# A helical minibinder against a CobQ/CobB/MinD/ParA domain protein

The starting design was a 91-residue minibinder that laid its first helix across a CobQ/CobB/MinD/ParA nucleotide binding domain-containing protein from Paracoccaceae. All structures and effects on binding described here were computed, and none has been tested experimentally.

Target sequence: MRTCMLDCAAGATQGDPMKTMTIAMQKGGAGKTALSRNLAALAAEEGQRVLLVDLDPQGTTRRWLTRRQADHPTMLDDDPEPGNLPEILPHLSSHFDLVVIDTPPQVPGWMQDVMGASDLVVIPSRASTDDLDAIGPTIGAASRAGVPFAFVMTMVNPQARLTDAAARELAQHGRVAPVNINNRIVYGEMGGAGQSVIEANNPDALAEMQRLWQYLKGVM

Starting binder sequence: MKKKKSEKDLSSSEIKISISFIILLVAFRKNPTDKTLKKVKKQLEKFDKMIREMGPDDPDNKEEAEKVIKNMYKEFKKKVEEAEKKLKKKQ

In silico complex, binder last:
Amino acid sequence: MRTCMLDCAAGATQGDPMKTMTIAMQKGGAGKTALSRNLAALAAEEGQRVLLVDLDPQGTTRRWLTRRQADHPTMLDDDPEPGNLPEILPHLSSHFDLVVIDTPPQVPGWMQDVMGASDLVVIPSRASTDDLDAIGPTIGAASRAGVPFAFVMTMVNPQARLTDAAARELAQHGRVAPVNINNRIVYGEMGGAGQSVIEANNPDALAEMQRLWQYLKGVM
Amino acid sequence: MKKKKSEKDLSSSEIKISISFIILLVAFRKNPTDKTLKKVKKQLEKFDKMIREMGPDDPDNKEEAEKVIKNMYKEFKKKVEEAEKKLKKKQ
């Protein structure tokens, strides 16, 4: 159901349908939150109406949204129960062009349903053996949900030879974004400041995240 | 014809109040209790207050905006009445 219950109230537009992107990974700490925040901010800077939903009980992205000086992306006043999102999302289409969902690590029981309500699942992965060994449950949930997914290599050191080998292994399971997100101190600094690549005045971080966003927008 | 973005999108407050109602209504449907129903009813009261406090600037614009928002409220009110009836039957 693409029609929002607010259609009759707002006069539905004939523009592009709302898209939903879920950022999910098995293990925490490896760039998931940087992706969700920066992709949402970049989409909003292009003029899209973007909602960023934080389903991680730690709430770090909600706190980041509270720190922001910018008025985008949008944050809901009340977080929904995650299992209810599939029923809620169709009602948002008259008000948002993009919903970005930041999820907790691991694959909670509701995750497959949230993924199934999404247009794309983005799966960040480092090149480490631990990340590659742990990624199976996330892939399985996305596959069972029948949703397209894409891997993004994160925390990349440009001289590291392991990144290409890890990307080739992941490519056997699904598409791998042709843009790496490098290991950059500025991403951590942005979190504390309520900032994104748009505000941080770091052209290299901006360029790589923008290229990633353009790729992901194209595959949704 | 594409409307101005602010007119096509309800105000930020109207959007958030409406979406919070939907979130709470879905939570009630998944777990029907007096407590979850009370949250839905409280959200409907916030919506009612918003409508009563709306100040139209232009009679022509007032009529269109009021019609749209009053229809939303009417639909939400019906859903609360249905929720009350369902909860009484289960008790």

Along helix 1, binder I15, I19, I22, I23 and V26 formed a nonpolar stripe against target residues including L76, P80, I88, H91, L92, H95 and F96. Polar contacts flanked it: binder S20 hydrogen-bonded to target D78, binder R29 and K30 formed salt bridges with target E87, and binder D9 paired with target R49. From helix 3, binder M72 and F76 rested on target L6 and M5, respectively.

Each variant was built on the running best, initially this design, and compared with it. Mutations always refer to the binder.

## Helix 1 and the surface beneath it

After V26L, the predicted affinity for the target was lower. Binder V26 had packed against target N84, E87 and I88, whereas leucine lost N84 and the binder shifted. The longer side chain probably fitted this spot less neatly, and valine stayed.

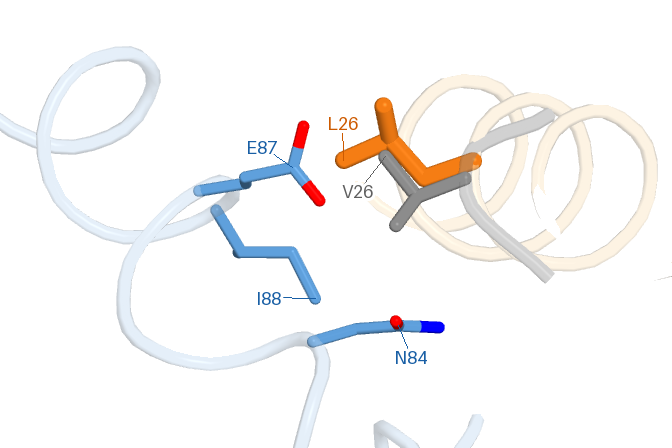
V26L beside target N84, E87 and I88, with the old side chain gray, the new one orange and target residues blue, as in all the close-ups. These views use one predicted model apiece and draw its polar contacts as dashes; the text goes by what most predictions agree on, which may be fewer bonds.

The I15V mutant was expected to bind about as avidly as the running best. Despite a shift in pose, valine lay against target H95 as isoleucine had, so the extra carbon apparently contributed little. The mutation was not kept.

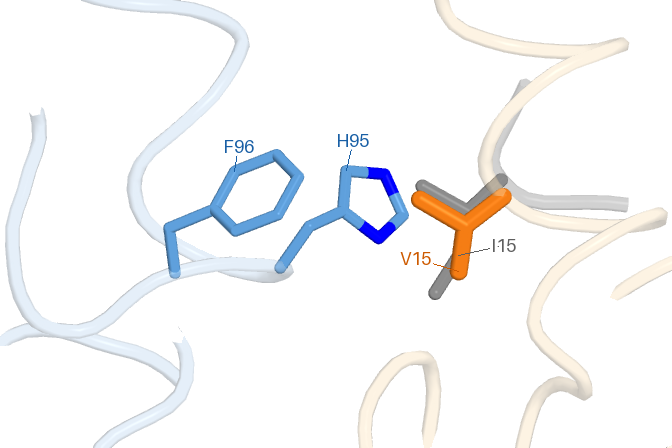
I15V with target H95 and F96.

With K30R, V40A and V68A together, modelled binding was also about the same. Binder R30 preserved the salt bridge to target E87 and added packing on target N84. Position 40, in helix 2, had no steady contact either way, and position 68, in helix 3, lost only a glancing touch on target A9. None was carried forward.

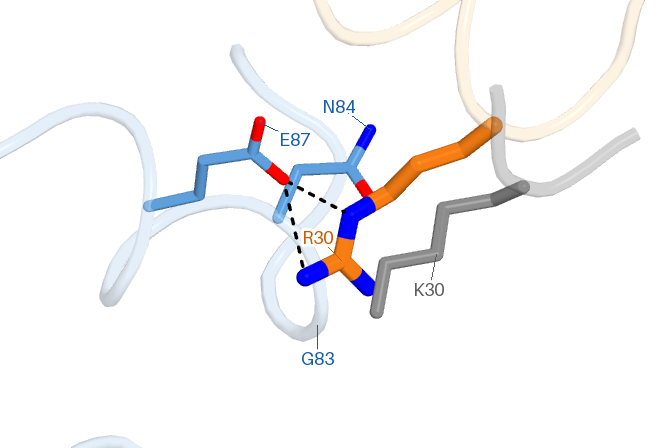
K30R with target G83, N84 and E87.

As a variant of the running best, I19N with A27V and R29Q was a far weaker predicted binder. It could not be placed reliably on the target. Asparagine put a polar amide where binder I19 had met target L76, L92 and F96; glutamine removed a charge that had paired with target E87; and valine added bulk where alanine had just brushed target N84. Any of these could have contributed, and all were discarded.

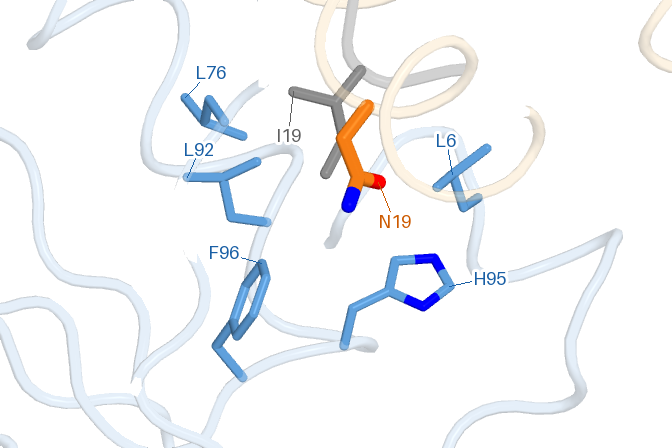
I19N, with the variant laid onto the earlier design's pose, beside target L6, L76, L92, H95 and F96.

After I23Y, computed affinity fell. Tyrosine kept the isoleucine's contacts with target P80 and I88 and also reached target L76 and D79, but the binder moved, and its K16 traded target D77 for L76. The ring may have been too bulky to sit there without displacing the helix, so isoleucine stayed.

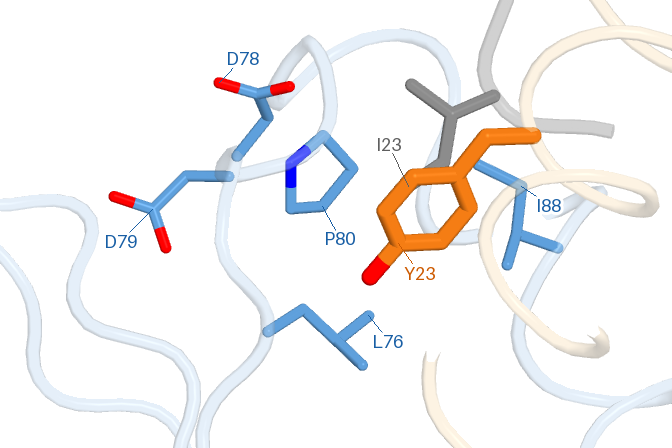
I23Y among target L76, D78, D79, P80 and I88.

## Helix 3 and the margins of the interface

The F76L mutant was predicted to bind much as the running best did. Binder F76 had packed on target M5, while leucine found no steady partner. In the shifted pose, binder I23 picked up target L76. Either that compensated or the aromatic contact had been worth little; the mutation was not retained.

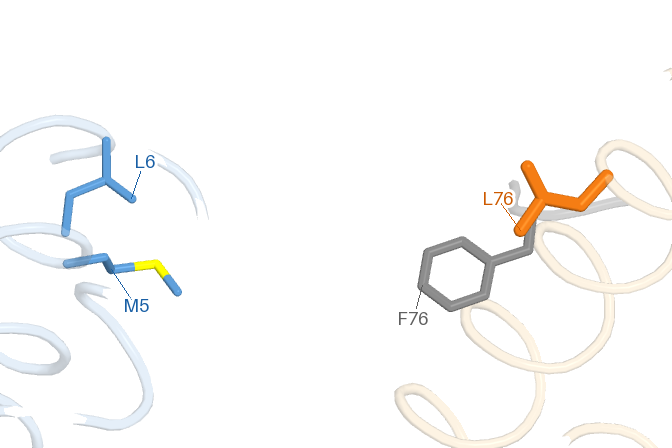
Binder F76L near target M5 and L6.

For I15T, the modelled result was again little change in binding. Threonine, branched like isoleucine but smaller and more polar, still rested on target H95. Together with I15V, this suggested a tolerant position. The running best kept isoleucine.

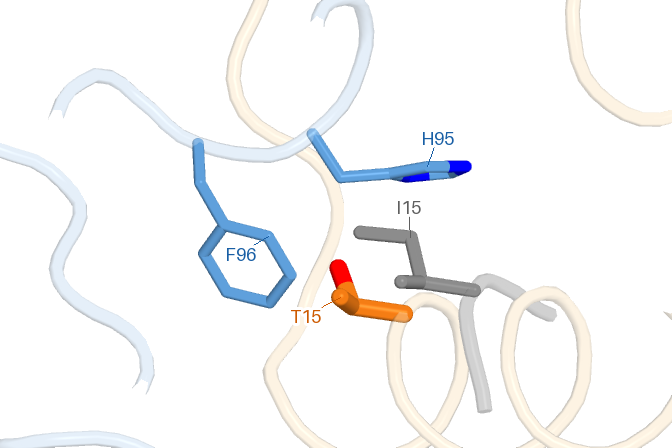
I15T with target H95 and F96.

The combination of D9E, L10R and K30Q made a much weaker predicted binder. No dependable pose emerged. The mutations lengthened the acid that had paired with target R49, put a charge where binder L10 had grazed target H95, and removed the lysine's charge opposite target E87. Their effects could not be separated, and the set was dropped.

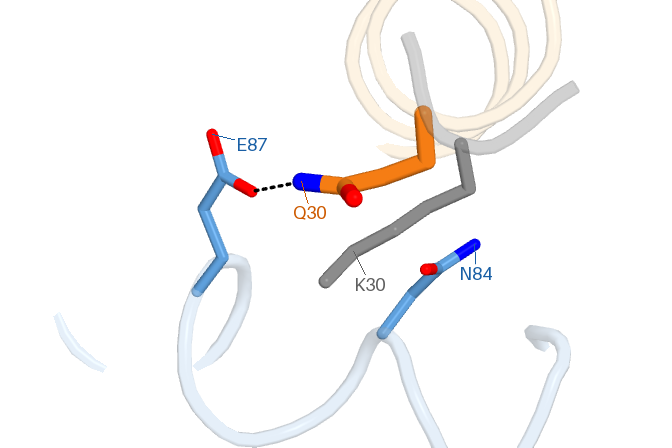
K30Q near target N84 and E87.

After M72N, the predicted affinity was higher. Binder M72 had lain against target L6, whereas the shorter, polar asparagine met target C8. The binder shifted, and its I23 gained packing on target L76. That contact had also appeared with F76L without any benefit, so the contacts did not fully explain the gain. This variant became the running best.

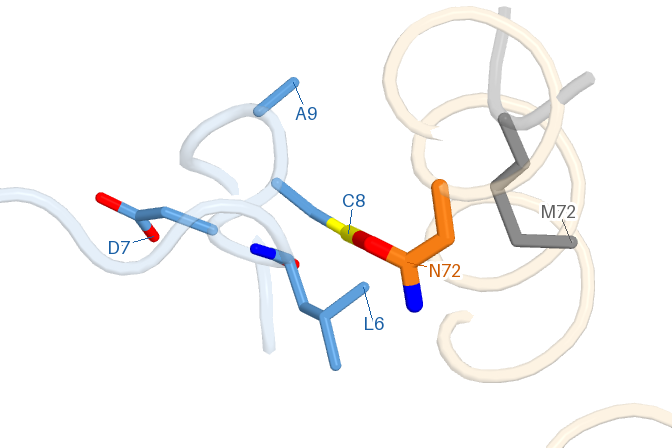
M72N beside target L6, D7, C8 and A9.

The mutant carrying I22L, V26S and N72V was expected to bind far less avidly than the new running best. Its placement on the target was uncertain. Leucine reshaped the side chain that had touched target L6 and H91, serine reduced the nonpolar surface facing target N84, E87 and I88, and valine replaced the asparagine next to target C8. A disrupted stripe on helix 1 was plausible, but no single mutation could be blamed, and none was kept.

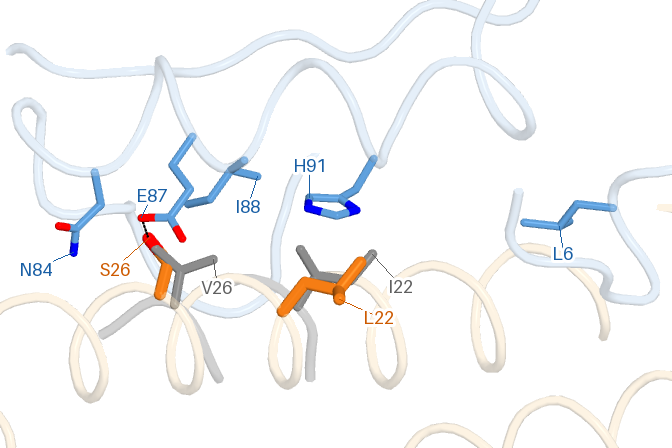
V26S and I22L with target L6, N84, E87, I88 and H91.

With L25I, K30L and F76M, modelled binding was worse. Binder I25 added target L6 to its contact with target M5, and binder M76 exchanged target L6 for M5 and C8. In the running best, binder K30 had both a salt bridge to target E87 and a hydrogen bond to target N84; leucine kept only packing on N84. That polar loss was the likeliest cause, though it was not isolated. The variant was set aside.

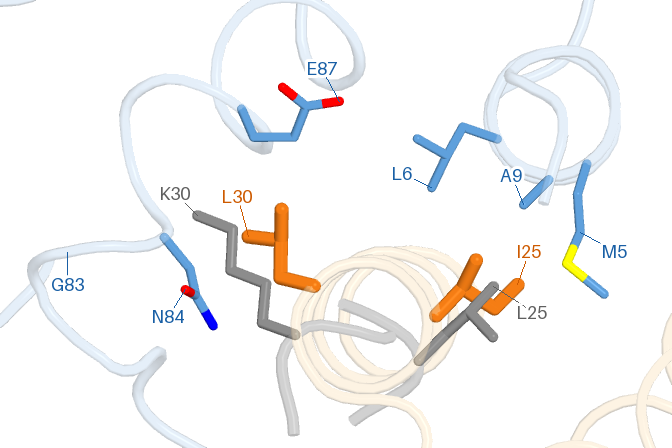
K30L and L25I with target M5, L6, A9, G83, N84 and E87.

As a variant of the running best, M1L was a roughly equal binder in the prediction. Neither methionine nor leucine at the binder's N-terminus made steady contact with the target, and the running best was left unchanged.

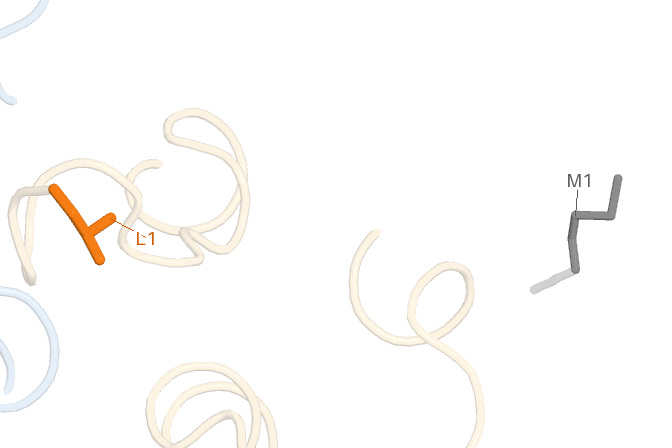
M1L, with the old binder laid onto the new pose and no target residue close enough to draw.

## The hydrophobic patch and the E87 edge

After I19F, the computed affinity was far lower. Phenylalanine still touched target L76, L92 and F96, and added target H95 as the pose shifted. As with I23Y, touching more residues did not mean fitting better: the rigid ring probably crowded a space suited to a compact aliphatic group. It was rejected.

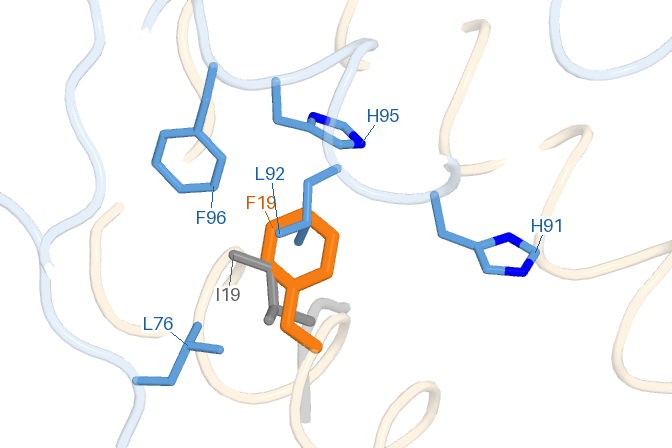
I19F among target L76, H91, L92, H95 and F96.

The mutant combining M1L, I19V and K30R was expected to bind more avidly than the running best. Binder V19 kept target L76, L92 and F96 and added H95, while binder S18 gained a hydrogen bond to target H95 in the shifted pose. Binder R30 preserved the lysine's contacts with target N84 and E87, and binder L1 still had no steady partner.

M1L alone had made little difference, and K30R had been part of a neutral variant. It was therefore tempting to infer that the smaller valine let the helix settle, but I19V was never tried alone. All three mutations entered the running best.

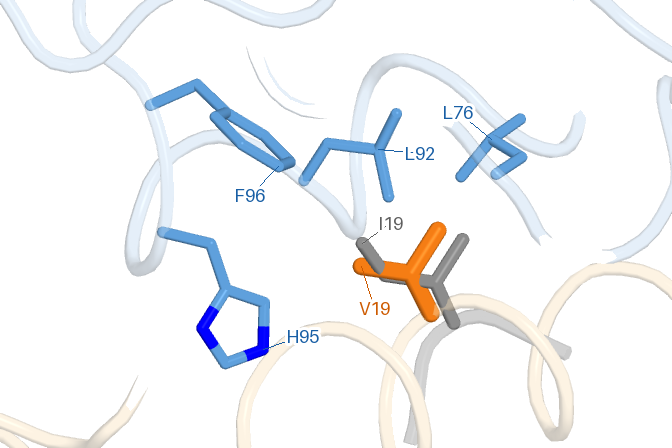
I19V with target L76, L92, H95 and F96.

For S6N with I15T and I23V, predicted binding stayed about the same. Position 6 remained without steady contact, and binder T15 lay on target H95 and F96 as isoleucine had. Binder V23 let go of target L76 but held P80 and I88, suggesting that this position tolerated trimming better than enlargement. These mutations were not adopted.

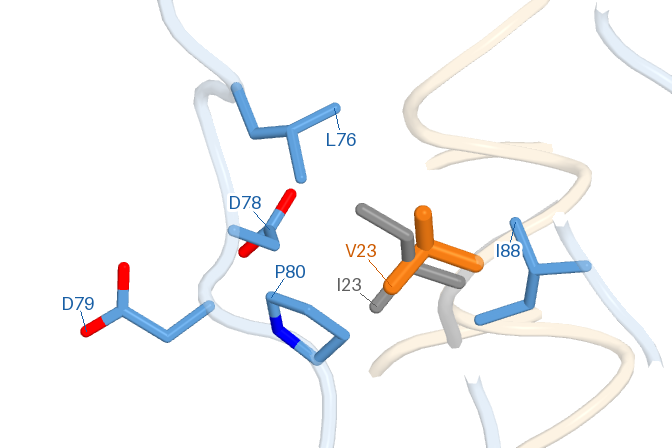
I23V among target L76, D78, D79, P80 and I88.

As a variant of the running best, R30Y was a far weaker modelled binder. Tyrosine packed against target E87 and hydrogen-bonded to it, but the salt bridge and the contacts with target N84 were gone. A neutral ring apparently could not replace a long, flexible cation here, consistent with the variants containing K30Q and K30L. Arginine stayed.

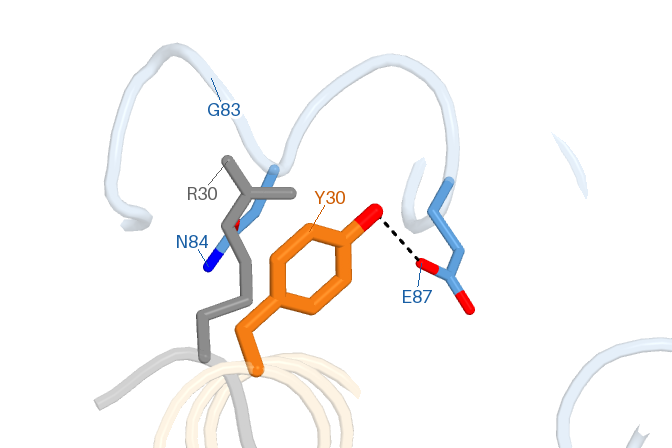
R30Y beside target G83, N84 and E87.

## The binder's N-terminal loop

After E7L, D9G and R52K together, the predicted affinity rose. Binder E7 had made no steady contact, but L7 packed on target S94 and H95 and formed a backbone-to-backbone hydrogen bond with S94. Binder D9 had already lost its original salt bridge, and neither G9 nor position 52, in helix 2, engaged the target steadily. As the pose shifted, binder K8 came against target R49, and binder V19 lost target L76.

Leucine may have anchored the loop while glycine gave it freedom to turn, although their contributions were not separated. All three mutations were kept.

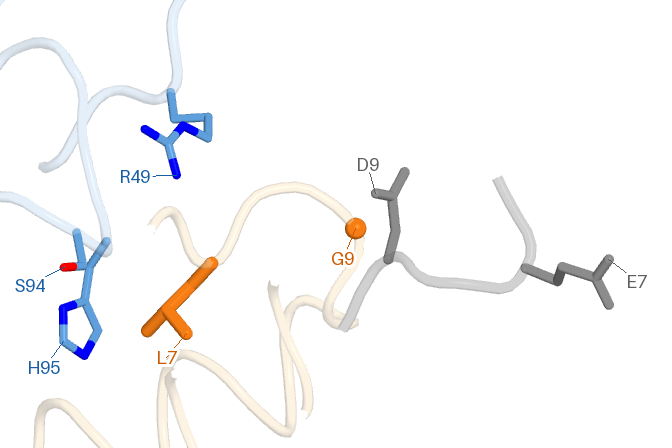
E7L and D9G, with the old binder laid onto the new pose, near target R49, S94 and H95.

## The complex as a whole

That variant was the overall best, carrying M1L, E7L, D9G, I19V, K30R, M72N and R52K. It was predicted to bind far better than the starting design, with a confidently modelled interface.

Final binder sequence: LKKKKSLKGLSSSEIKISVSFIILLVAFRRNPTDKTLKKVKKQLEKFDKMIKEMGPDDPDNKEEAEKVIKNNYKEFKKKVEEAEKKLKKKQ

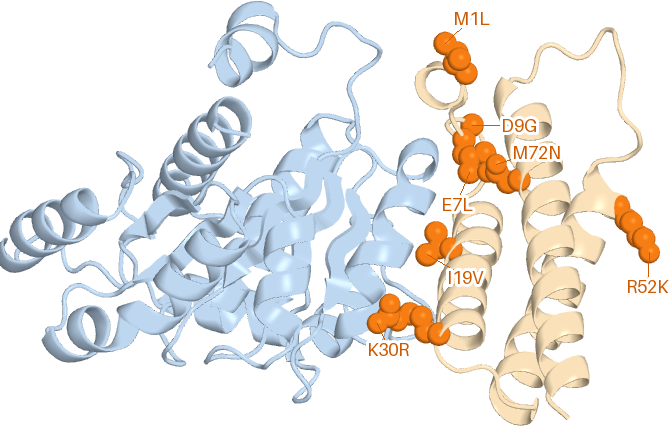
The whole final complex, with the target pale blue, the binder pale orange and side chains that differ from the start as orange spheres.

## What this target wants

The predictions favored a helix presenting compact aliphatic side chains: valine or isoleucine at binder position 19 against target L92, H95 and F96, the same at 23 against target P80 and I88, and valine at 26 against target N84, E87 and I88. Binder I22 extended the stripe over target H91, while position 15 accepted isoleucine, valine or threonine.

At the edge, they favored lysine or arginine at binder position 30, reaching target E87 and N84, with R29 alongside. Binder S18 and S20 supplied hydrogen bonds to target H95 and D78, though neither was varied. The best model also had a loop leucine at position 7 against target S94 and H95, with glycine at 9. On helix 3, asparagine was preferred to methionine at 72, although it made no steady contact in the final complex.

The models argued against aromatic rings at 19 and 23, leucine at 26, and losing the positive charge at 30. Polar replacements at 19 and 26 also looked risky, but were seen only alongside other mutations.